Q: The target is GDP-mannose pyrophosphatase, or possibly one domain of it: MNANTKAPVVTTLLSTRFFDVIDVNDGTRPEGQGYKIIREPRPVNGVVVVPVLPDGRLVLASLMRRAIGQMSIEFPRGKIDDDETPAEAAVRELLEETGMVALQTIEIGKLHSNTSLLSSAVSVCIVEVSGDVSGETDGEVDKIMIKTRQDVQHMILRGEITDGHTLSALTLLSCHEDT

The starting minibinder is: MTEKEFRSLVKKLVRARLSGDGSEEIEEELKAEFPNDDDYETASIAADMILNLGEEDIEKFLS

Here is the predicted structure of the unmutated complex.
Amino acid sequence: MNANTKAPVVTTLLSTRFFDVIDVNDGTRPEGQGYKIIREPRPVNGVVVVPVLPDGRLVLASLMRRAIGQMSIEFPRGKIDDDETPAEAAVRELLEETGMVALQTIEIGKLHSNTSLLSSAVSVCIVEVSGDVSGETDGEVDKIMIKTRQDVQHMILRGEITDGHTLSALTLLSCHEDT
Amino acid sequence: MTEKEFRSLVKKLVRARLSGDGSEEIEEELKAEFPNDDDYETASIAADMILNLGEEDIEKFLS
């Protein structure tokens, strides 16, 4: 019986204005040898935007990801700014990355991209869009892609979509729509 | 590893990666000095995250 179970001992190893590195010792390891974790400023620190057209097609973006040395096909995503809700961040990120205007936004869940290292979650928002482009993008996206649900399934099977945020968001979308 | 040791390791990795040539040898020496693979891997990731910041933020971190 663990009636006196205590919270883990957390020690800050490094602090920046963008993230900390912490040592989390939950008592399963010797003192000073806890797990090294990257902690971001907010418990929900980002958003993945699932843009859906009136006919049900999905909007994705193609961009260069330096970490993998290749183009990646992904849903728009970014960090949540101070004083933003996840829904507000989703609208902003959609506009910045695609130039598209949100009609309606629904937060459908969250994901953790790496539970062994990153403490923060990413919110997943469905955003209904008209398809009209109203402004300049921030230039980070090379190509906007409009795909049917079947096209996306085939792209996944062919290994053309490997981004964990995008695959997780597609799963949450599917679960949401089946209910 | 201590907070001071971890910060020192991350700063050294950032400096080595900024310099380019010769960084591989320096990093091999650092890895030998800090043989805990998990701690080193986390420090290496933190260094890359810092290097992805703007020049002003990198300089602030190193100062």

How does it sit on the target?

A: Its first helix lies against the target's Leu13, Leu14 and Val21. The third covers Phe19, Lys36, Ile38 and Leu117, and the fourth reaches Leu14 and the loop residues Arg17 and Phe18. All structures and outcomes here come from computation, not from experiment. Each step is compared with the working design, the best so far.

Q: The binder's Asp57 forms a salt bridge with the target's Arg17 and rests against Phe18. By your best estimate, does swapping Asp57 to Ile strengthen, weaken or preserve binding?

A: Preserves it, by this estimate. Ile keeps the Phe18 contact but loses the salt bridge, and the binder's Ile45 leaves the target's Leu117. Nonpolar packing may offset those losses. A tie leaves the working design unchanged.

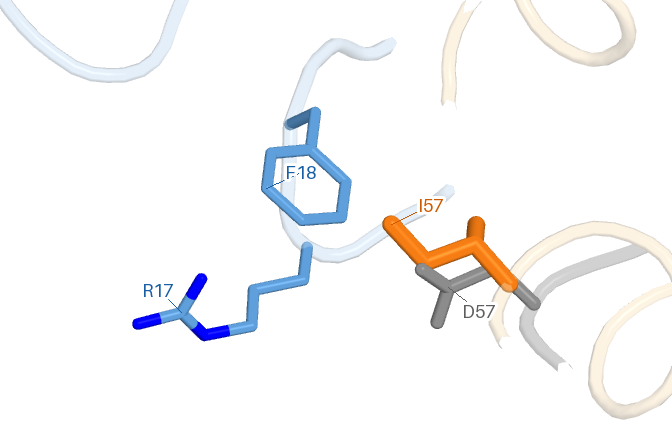
Asp57 to Ile, with the old side chain gray, the new one orange, and the target's Arg17 and Phe18 blue. These views use one predicted model apiece and draw its polar contacts as dashes; the text goes by what most predictions agree on, which may be fewer bonds.

Q: In the third helix, Ile45 touches the target's Leu117. I'm deciding whether to order Ile45 to Met. Does it bind better or worse?

A: Neither; predicted binding is about the same. Met reaches the target's Ile38 and Leu118 as well, but the wider contact brings no evident gain, so Ile stays.

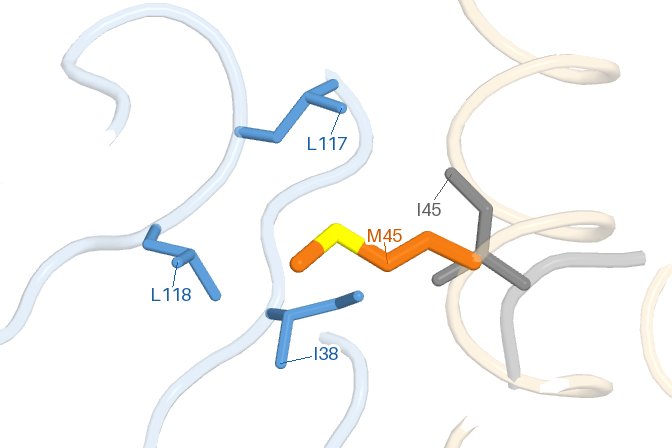
Ile45 to Met, beside the target's Ile38, Leu117 and Leu118.

Q: A turn along, Met49 lies against the target's Phe19 and Ile38. Briefly, how does Met49 to Val change binding?

A: It erodes predicted binding, and the variant cannot be placed reliably. Short, branched Val probably lacks the reach to span those two residues. Met stays.

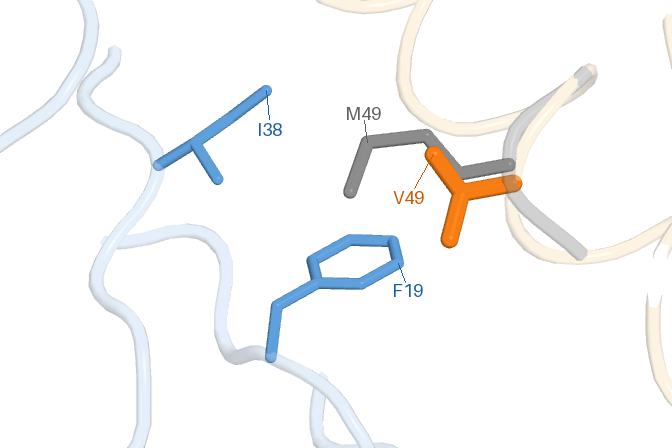
Met49 to Val, with the target's Phe19 and Ile38.

Q: Glu3, in the first helix, touches the target's Leu13. Following Glu3 to Ile, how does the binder compare with the working design?

A: It is predicted to bind comparably. Ile touches the target's Thr11 as well as Leu13. Elsewhere, the binder's Thr42 gains a hydrogen bond to the target's Lys36 backbone, and Leu53 meets the target's Thr16. These additions make little apparent difference, and the swap is set aside.

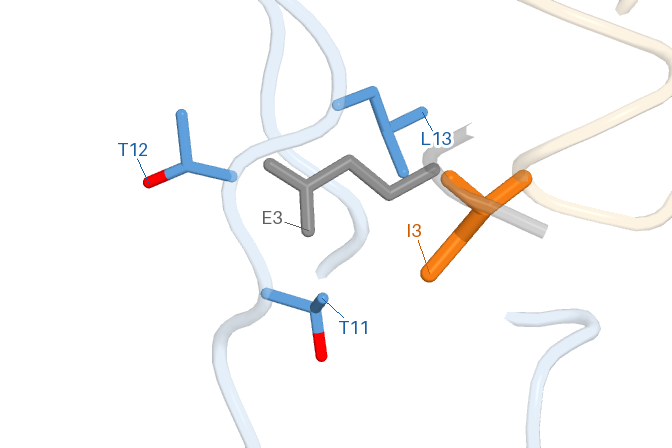
Glu3 to Ile, near the target's Thr11, Thr12 and Leu13.

Q: Back to the binder's Met49, over the target's Phe19 and Ile38. Should Met49 to Lys be considered a downgrade?

A: No, essentially a lateral move in the predictions, so Met remains. Lys keeps both contacts and adds a salt bridge to the target's Glu40. Taken with Val, this suggests that a long, flexible side chain is what matters here.

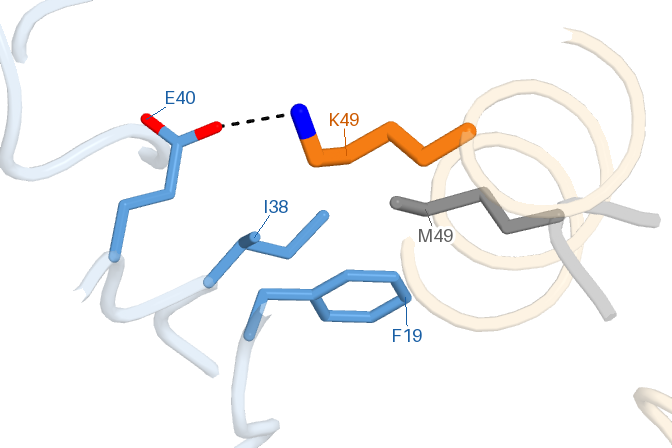
Met49 to Lys, with the target's Phe19, Ile38 and Glu40.

Q: Asn52, at the end of the third helix, has no consistent target contact. Would you estimate that Asn52 to Asp strengthens, weakens or preserves binding?

A: Strengthens, by this estimate, and Asp52 joins the working design. It has no consistent contact in this structure either, though the binder's Phe61 now meets the target's Thr16. The contacts do not clearly explain the gain.

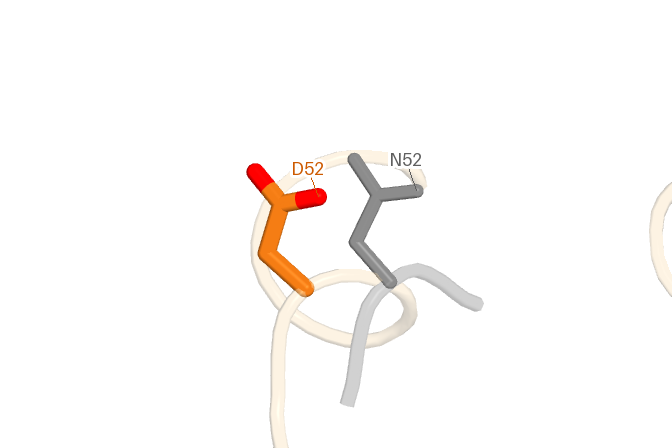
Asn52 to Asp, with no target residue close enough to draw.

Q: Ile50, on the same helix, sits against the target's Phe19. If I order Ile50 to Lys, should I expect better or worse binding?

A: Far worse; predicted binding drops sharply, and no dependable bound arrangement emerges. Replacing a hydrophobic partner of Phe19 probably forces a charge away from water. Ile stays.

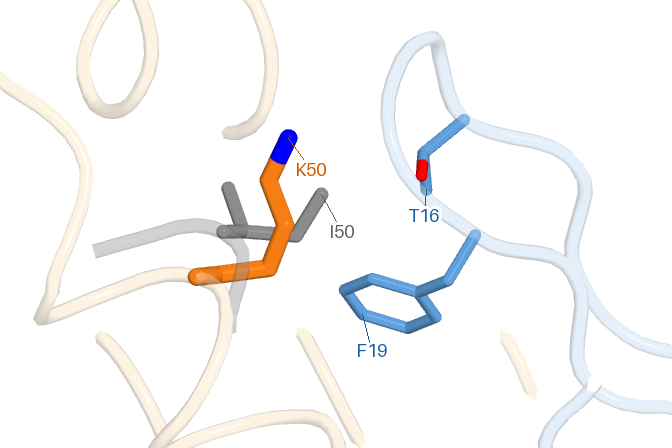
Ile50 to Lys, beside the target's Thr16 and Phe19.

Q: The binder's Ile45 now touches the target's Ile38 and Leu117. What does Ile45 to Gly do?

A: It greatly boosts predicted binding and is carried forward. Gly only grazes Ile38, but the binder's Asp39 settles against the target's Lys36, while Thr42 hydrogen-bonds to that residue's backbone and touches Leu117. Gly usually costs a helix stability, but here it may allow a closer approach than either Ile or Met.

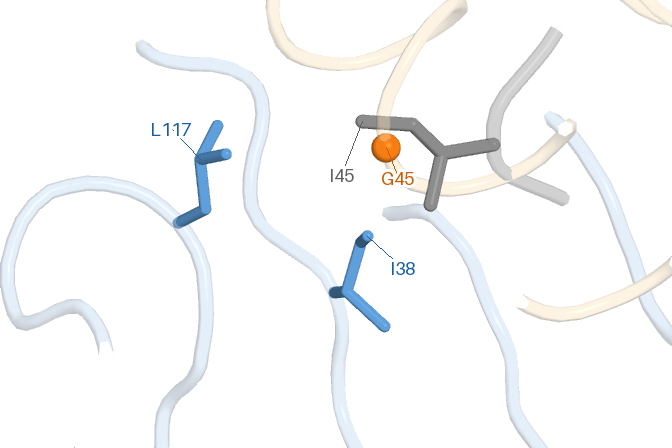
Ile45 to Gly, with the target's Ile38 and Leu117.

Q: The binder's Asp57 still pairs with the target's Arg17 and touches Phe18. After Asp57 to Phe, how does binding compare?

A: It is computed to be worse than in the working design, so Asp stays. Phe touches the target's Thr16 and Phe18, but the salt bridge goes and the binder's Phe61 loses Thr16. Since Ile ties without that bridge in the starting design, the ring's bulk may be part of the problem.

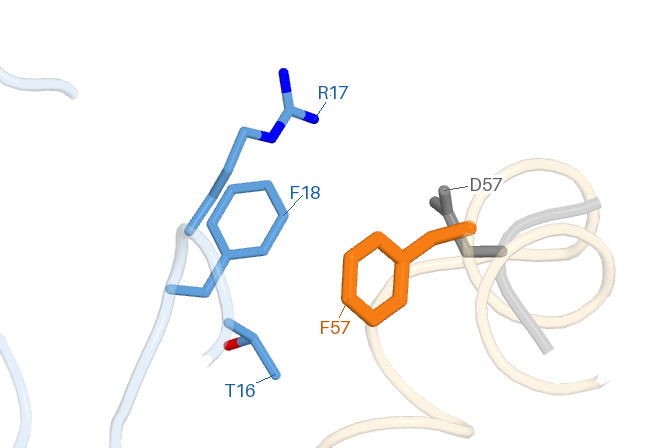
Asp57 to Phe, near the target's Thr16, Arg17 and Phe18.

Q: Gly22 sits in a binder loop with no lasting target contact. Is Gly22 to Tyr a downgrade?

A: No, a lateral move as modelled. Tyr finds no regular partner either, probably because the loop lies away from the interface. Gly stays.

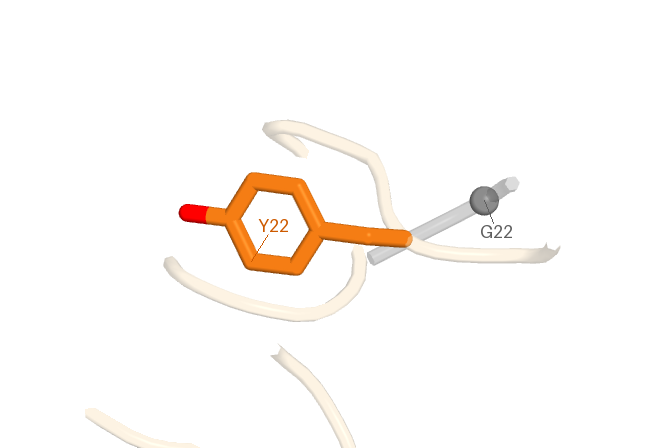
Gly22 to Tyr, with the old binder laid onto the new pose and no target residue near enough to draw.

Q: In the current working design, Asp52 forms a salt bridge with the target's Arg65. What is your estimate for Asp52 to Ile: stronger, weaker or unchanged?

A: Much weaker, by this estimate, with no trustworthy placement on the target. Asp stays. Its advantage over both Asn and Ile suggests that negative charge near Arg65 matters.

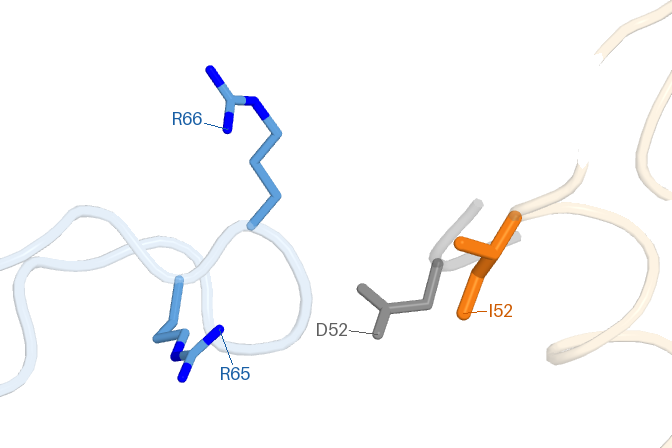
Asp52 to Ile, beside the target's Arg65 and Arg66.

Q: Phe6, in the first helix, nestles against the target's Leu13, Leu14 and Val21. Before I order Phe6 to Leu, does it bind better or worse?

A: Much worse; expected binding falls steeply. Leu keeps Leu13 and Val21 but misses Leu14. The binder also loses Asp39's packing and Thr42's hydrogen bond at the target's Lys36. The smaller side chain seems to underfill this hydrophobic patch, so Phe is retained.

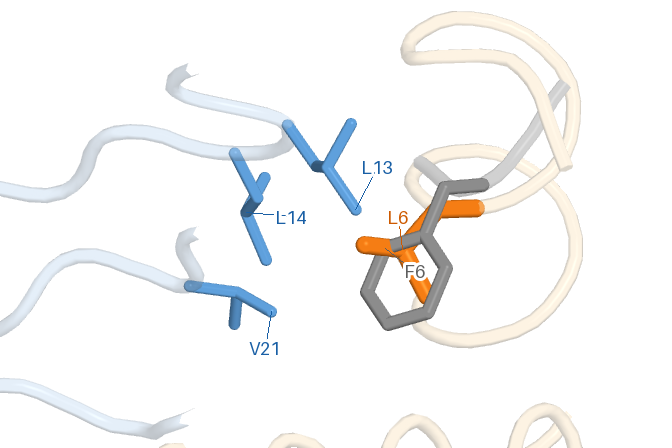
Phe6 to Leu, with the target's Leu13, Leu14 and Val21.

Q: Next door, Arg7 touches the target's Leu14 and hydrogen-bonds to the Ser15 backbone. Put briefly, how does Arg7 to Glu change binding?

A: It leaves predicted binding as is, and Arg stays. Glu keeps the Leu14 contact without the hydrogen bond, suggesting that neither the bond nor the positive charge is essential.

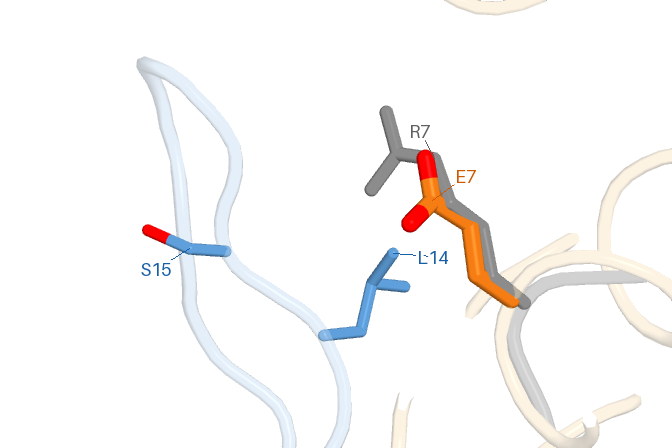
Arg7 to Glu, near the target's Leu14 and Ser15.

Q: Return to the binder's Phe6, on the target's Leu13, Leu14 and Val21. Following Phe6 to Arg, how does the variant compare?

A: It is predicted to bind far worse than the working design, and its position is uncertain. Charged Arg probably suits this nonpolar patch poorly. With Leu also falling short, Phe seems to supply both the size and the chemistry needed, and it stays.

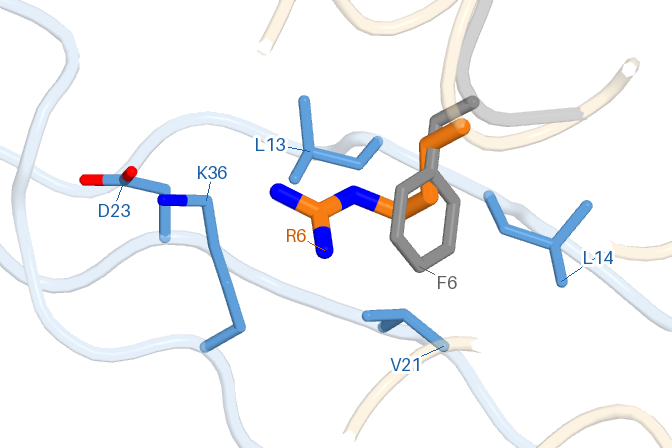
Phe6 to Arg, laid onto the earlier design's pose, with the target's Leu13, Leu14, Val21, Asp23 and Lys36.

Q: In the third helix, Thr42 touches the target's Lys36, Ile37 and Leu117 and hydrogen-bonds to the Lys36 backbone, while Asp48 touches the target's Ala67. Should Thr42 to Ala together with Asp48 to Asn count as a downgrade?

A: No, a predicted upgrade, and both enter the working design. Ala42 keeps only the packing against Lys36, and Asn48 still touches Ala67. The binder's Glu3 gains contact with the target's Leu14 and a hydrogen bond to the Ser15 backbone. Less bulk or less negative charge might improve the fit, but neither swap can be credited alone.

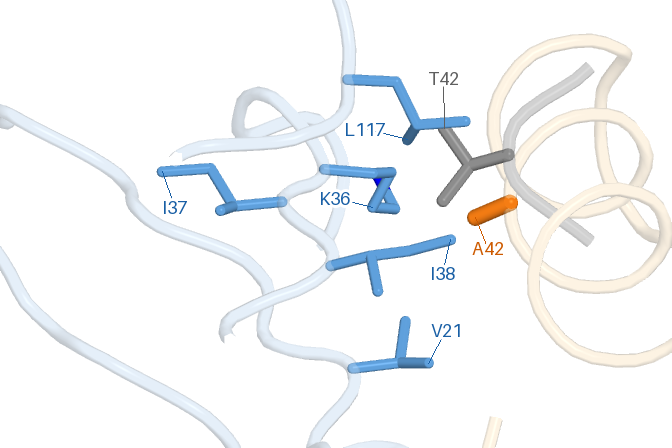
Thr42 to Ala, among the target's Val21, Lys36, Ile37, Ile38 and Leu117.

Q: Earlier in that helix, Asp39 makes a salt bridge with the target's Lys36. Does Asp39 to Ala strengthen, weaken or preserve binding, in your estimation?

A: Preserves it, by this estimate. Ala only brushes Lys36, and the binder's Glu3 loses its hydrogen bond to the target's Ser15. The bridge may add little because water competes for both charges. Asp remains.

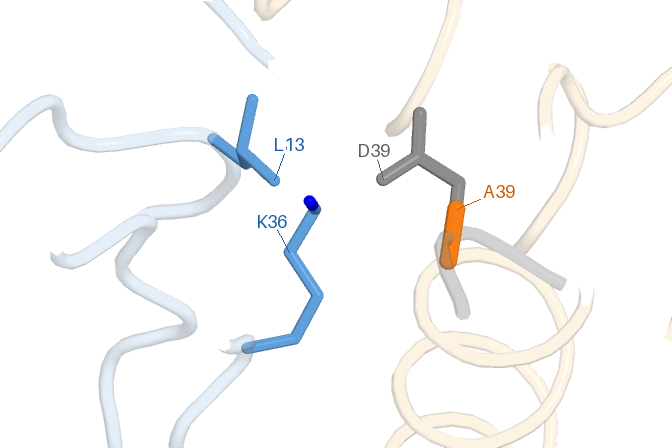
Asp39 to Ala, with the target's Leu13 and Lys36.

Q: Leu18 in the first helix just reaches the target's Arg66, and Leu51 in the third rests against it. I'm considering Leu18 to Tyr with Leu51 to Gln. Better or worse?

A: Neither; modelled binding is about the same, and the pair is not kept. Both new side chains lie against Arg66, while the binder's Glu3 loses its contacts with the target's Leu14 and Ser15. The individual effects could be small or could cancel.

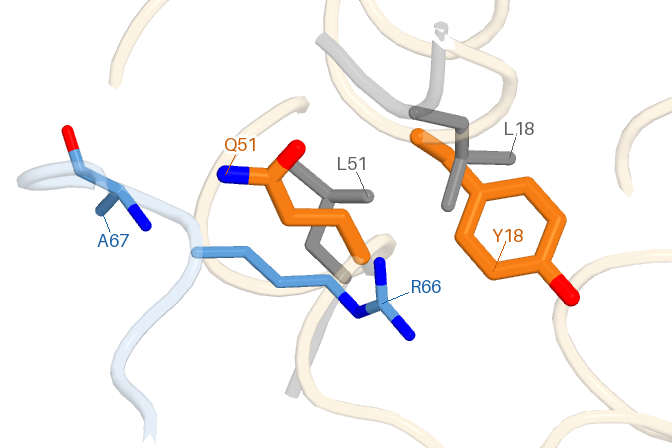
Leu18 to Tyr and Leu51 to Gln, near the target's Arg66 and Ala67.

Q: The binder's Gly45 skims the target's Ile38 and Leu117, and its neighbor Ala46 sits on the target's Phe19. In short, what does Gly45 to Met plus Ala46 to Trp do?

A: It severely erodes predicted binding, leaving no reliable bound structure, and is dropped. Two large side chains probably hold the helix off the target, though their shares of the loss cannot be separated.

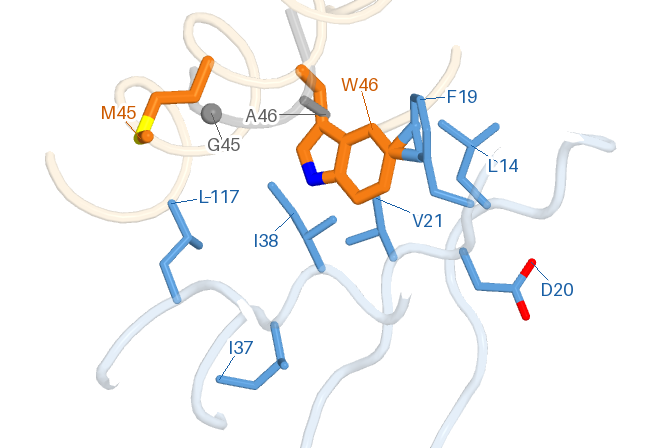
Gly45 to Met and Ala46 to Trp, with target residues including Phe19, Val21, Ile38 and Leu117.

Q: Which design ranks best overall?

A: The one carrying Thr42 to Ala, Ile45 to Gly, Asp48 to Asn and Asn52 to Asp. It is predicted to bind far better than the start, with a confidently modelled interface: MTEKEFRSLVKKLVRARLSGDGSEEIEEELKAEFPNDDDYEAASGAANMILDLGEEDIEKFLS

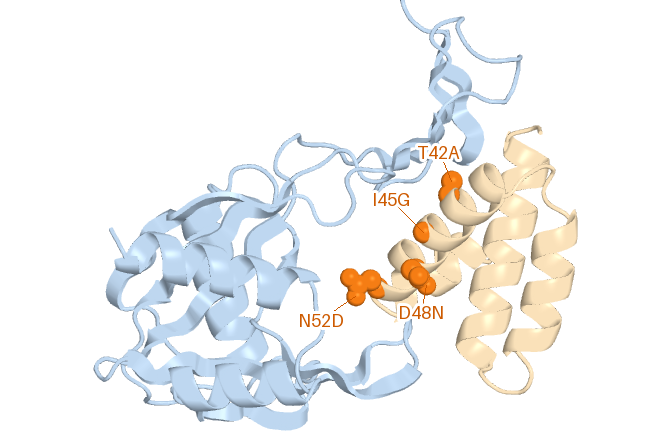
The final complex, with the target pale blue, the binder pale orange and side chains that differ from the start as orange spheres.

Q: So what does this target want from a binder?

A: The predictions favor hydrophobic cover on two neighboring patches. The binder's aromatic Phe6 covers the target's Leu13, Leu14 and Val21, and its nonpolar Ile50 sits on the target's Phe19. A long side chain at position 49, Met or Lys, spans the target's Phe19 and Ile38.

They also favor little bulk where the third helix runs closest: Gly at 45 above all, alongside Ala46, and Ala42 in combination with Asn48. Among charges, the binder's Asp52 facing the target's Arg65 has the clearest support, while positions 3, 7, 39 and 57 each tolerate a swap that removes or reverses theirs.

The predictions argue against a smaller or positive residue at 6, a positive charge at 50, a short branched side chain at 49, a neutral residue at 52, a large ring at 57, and bulk at 45 and 46 together. Here they reward a close fit more than extra side-chain contacts.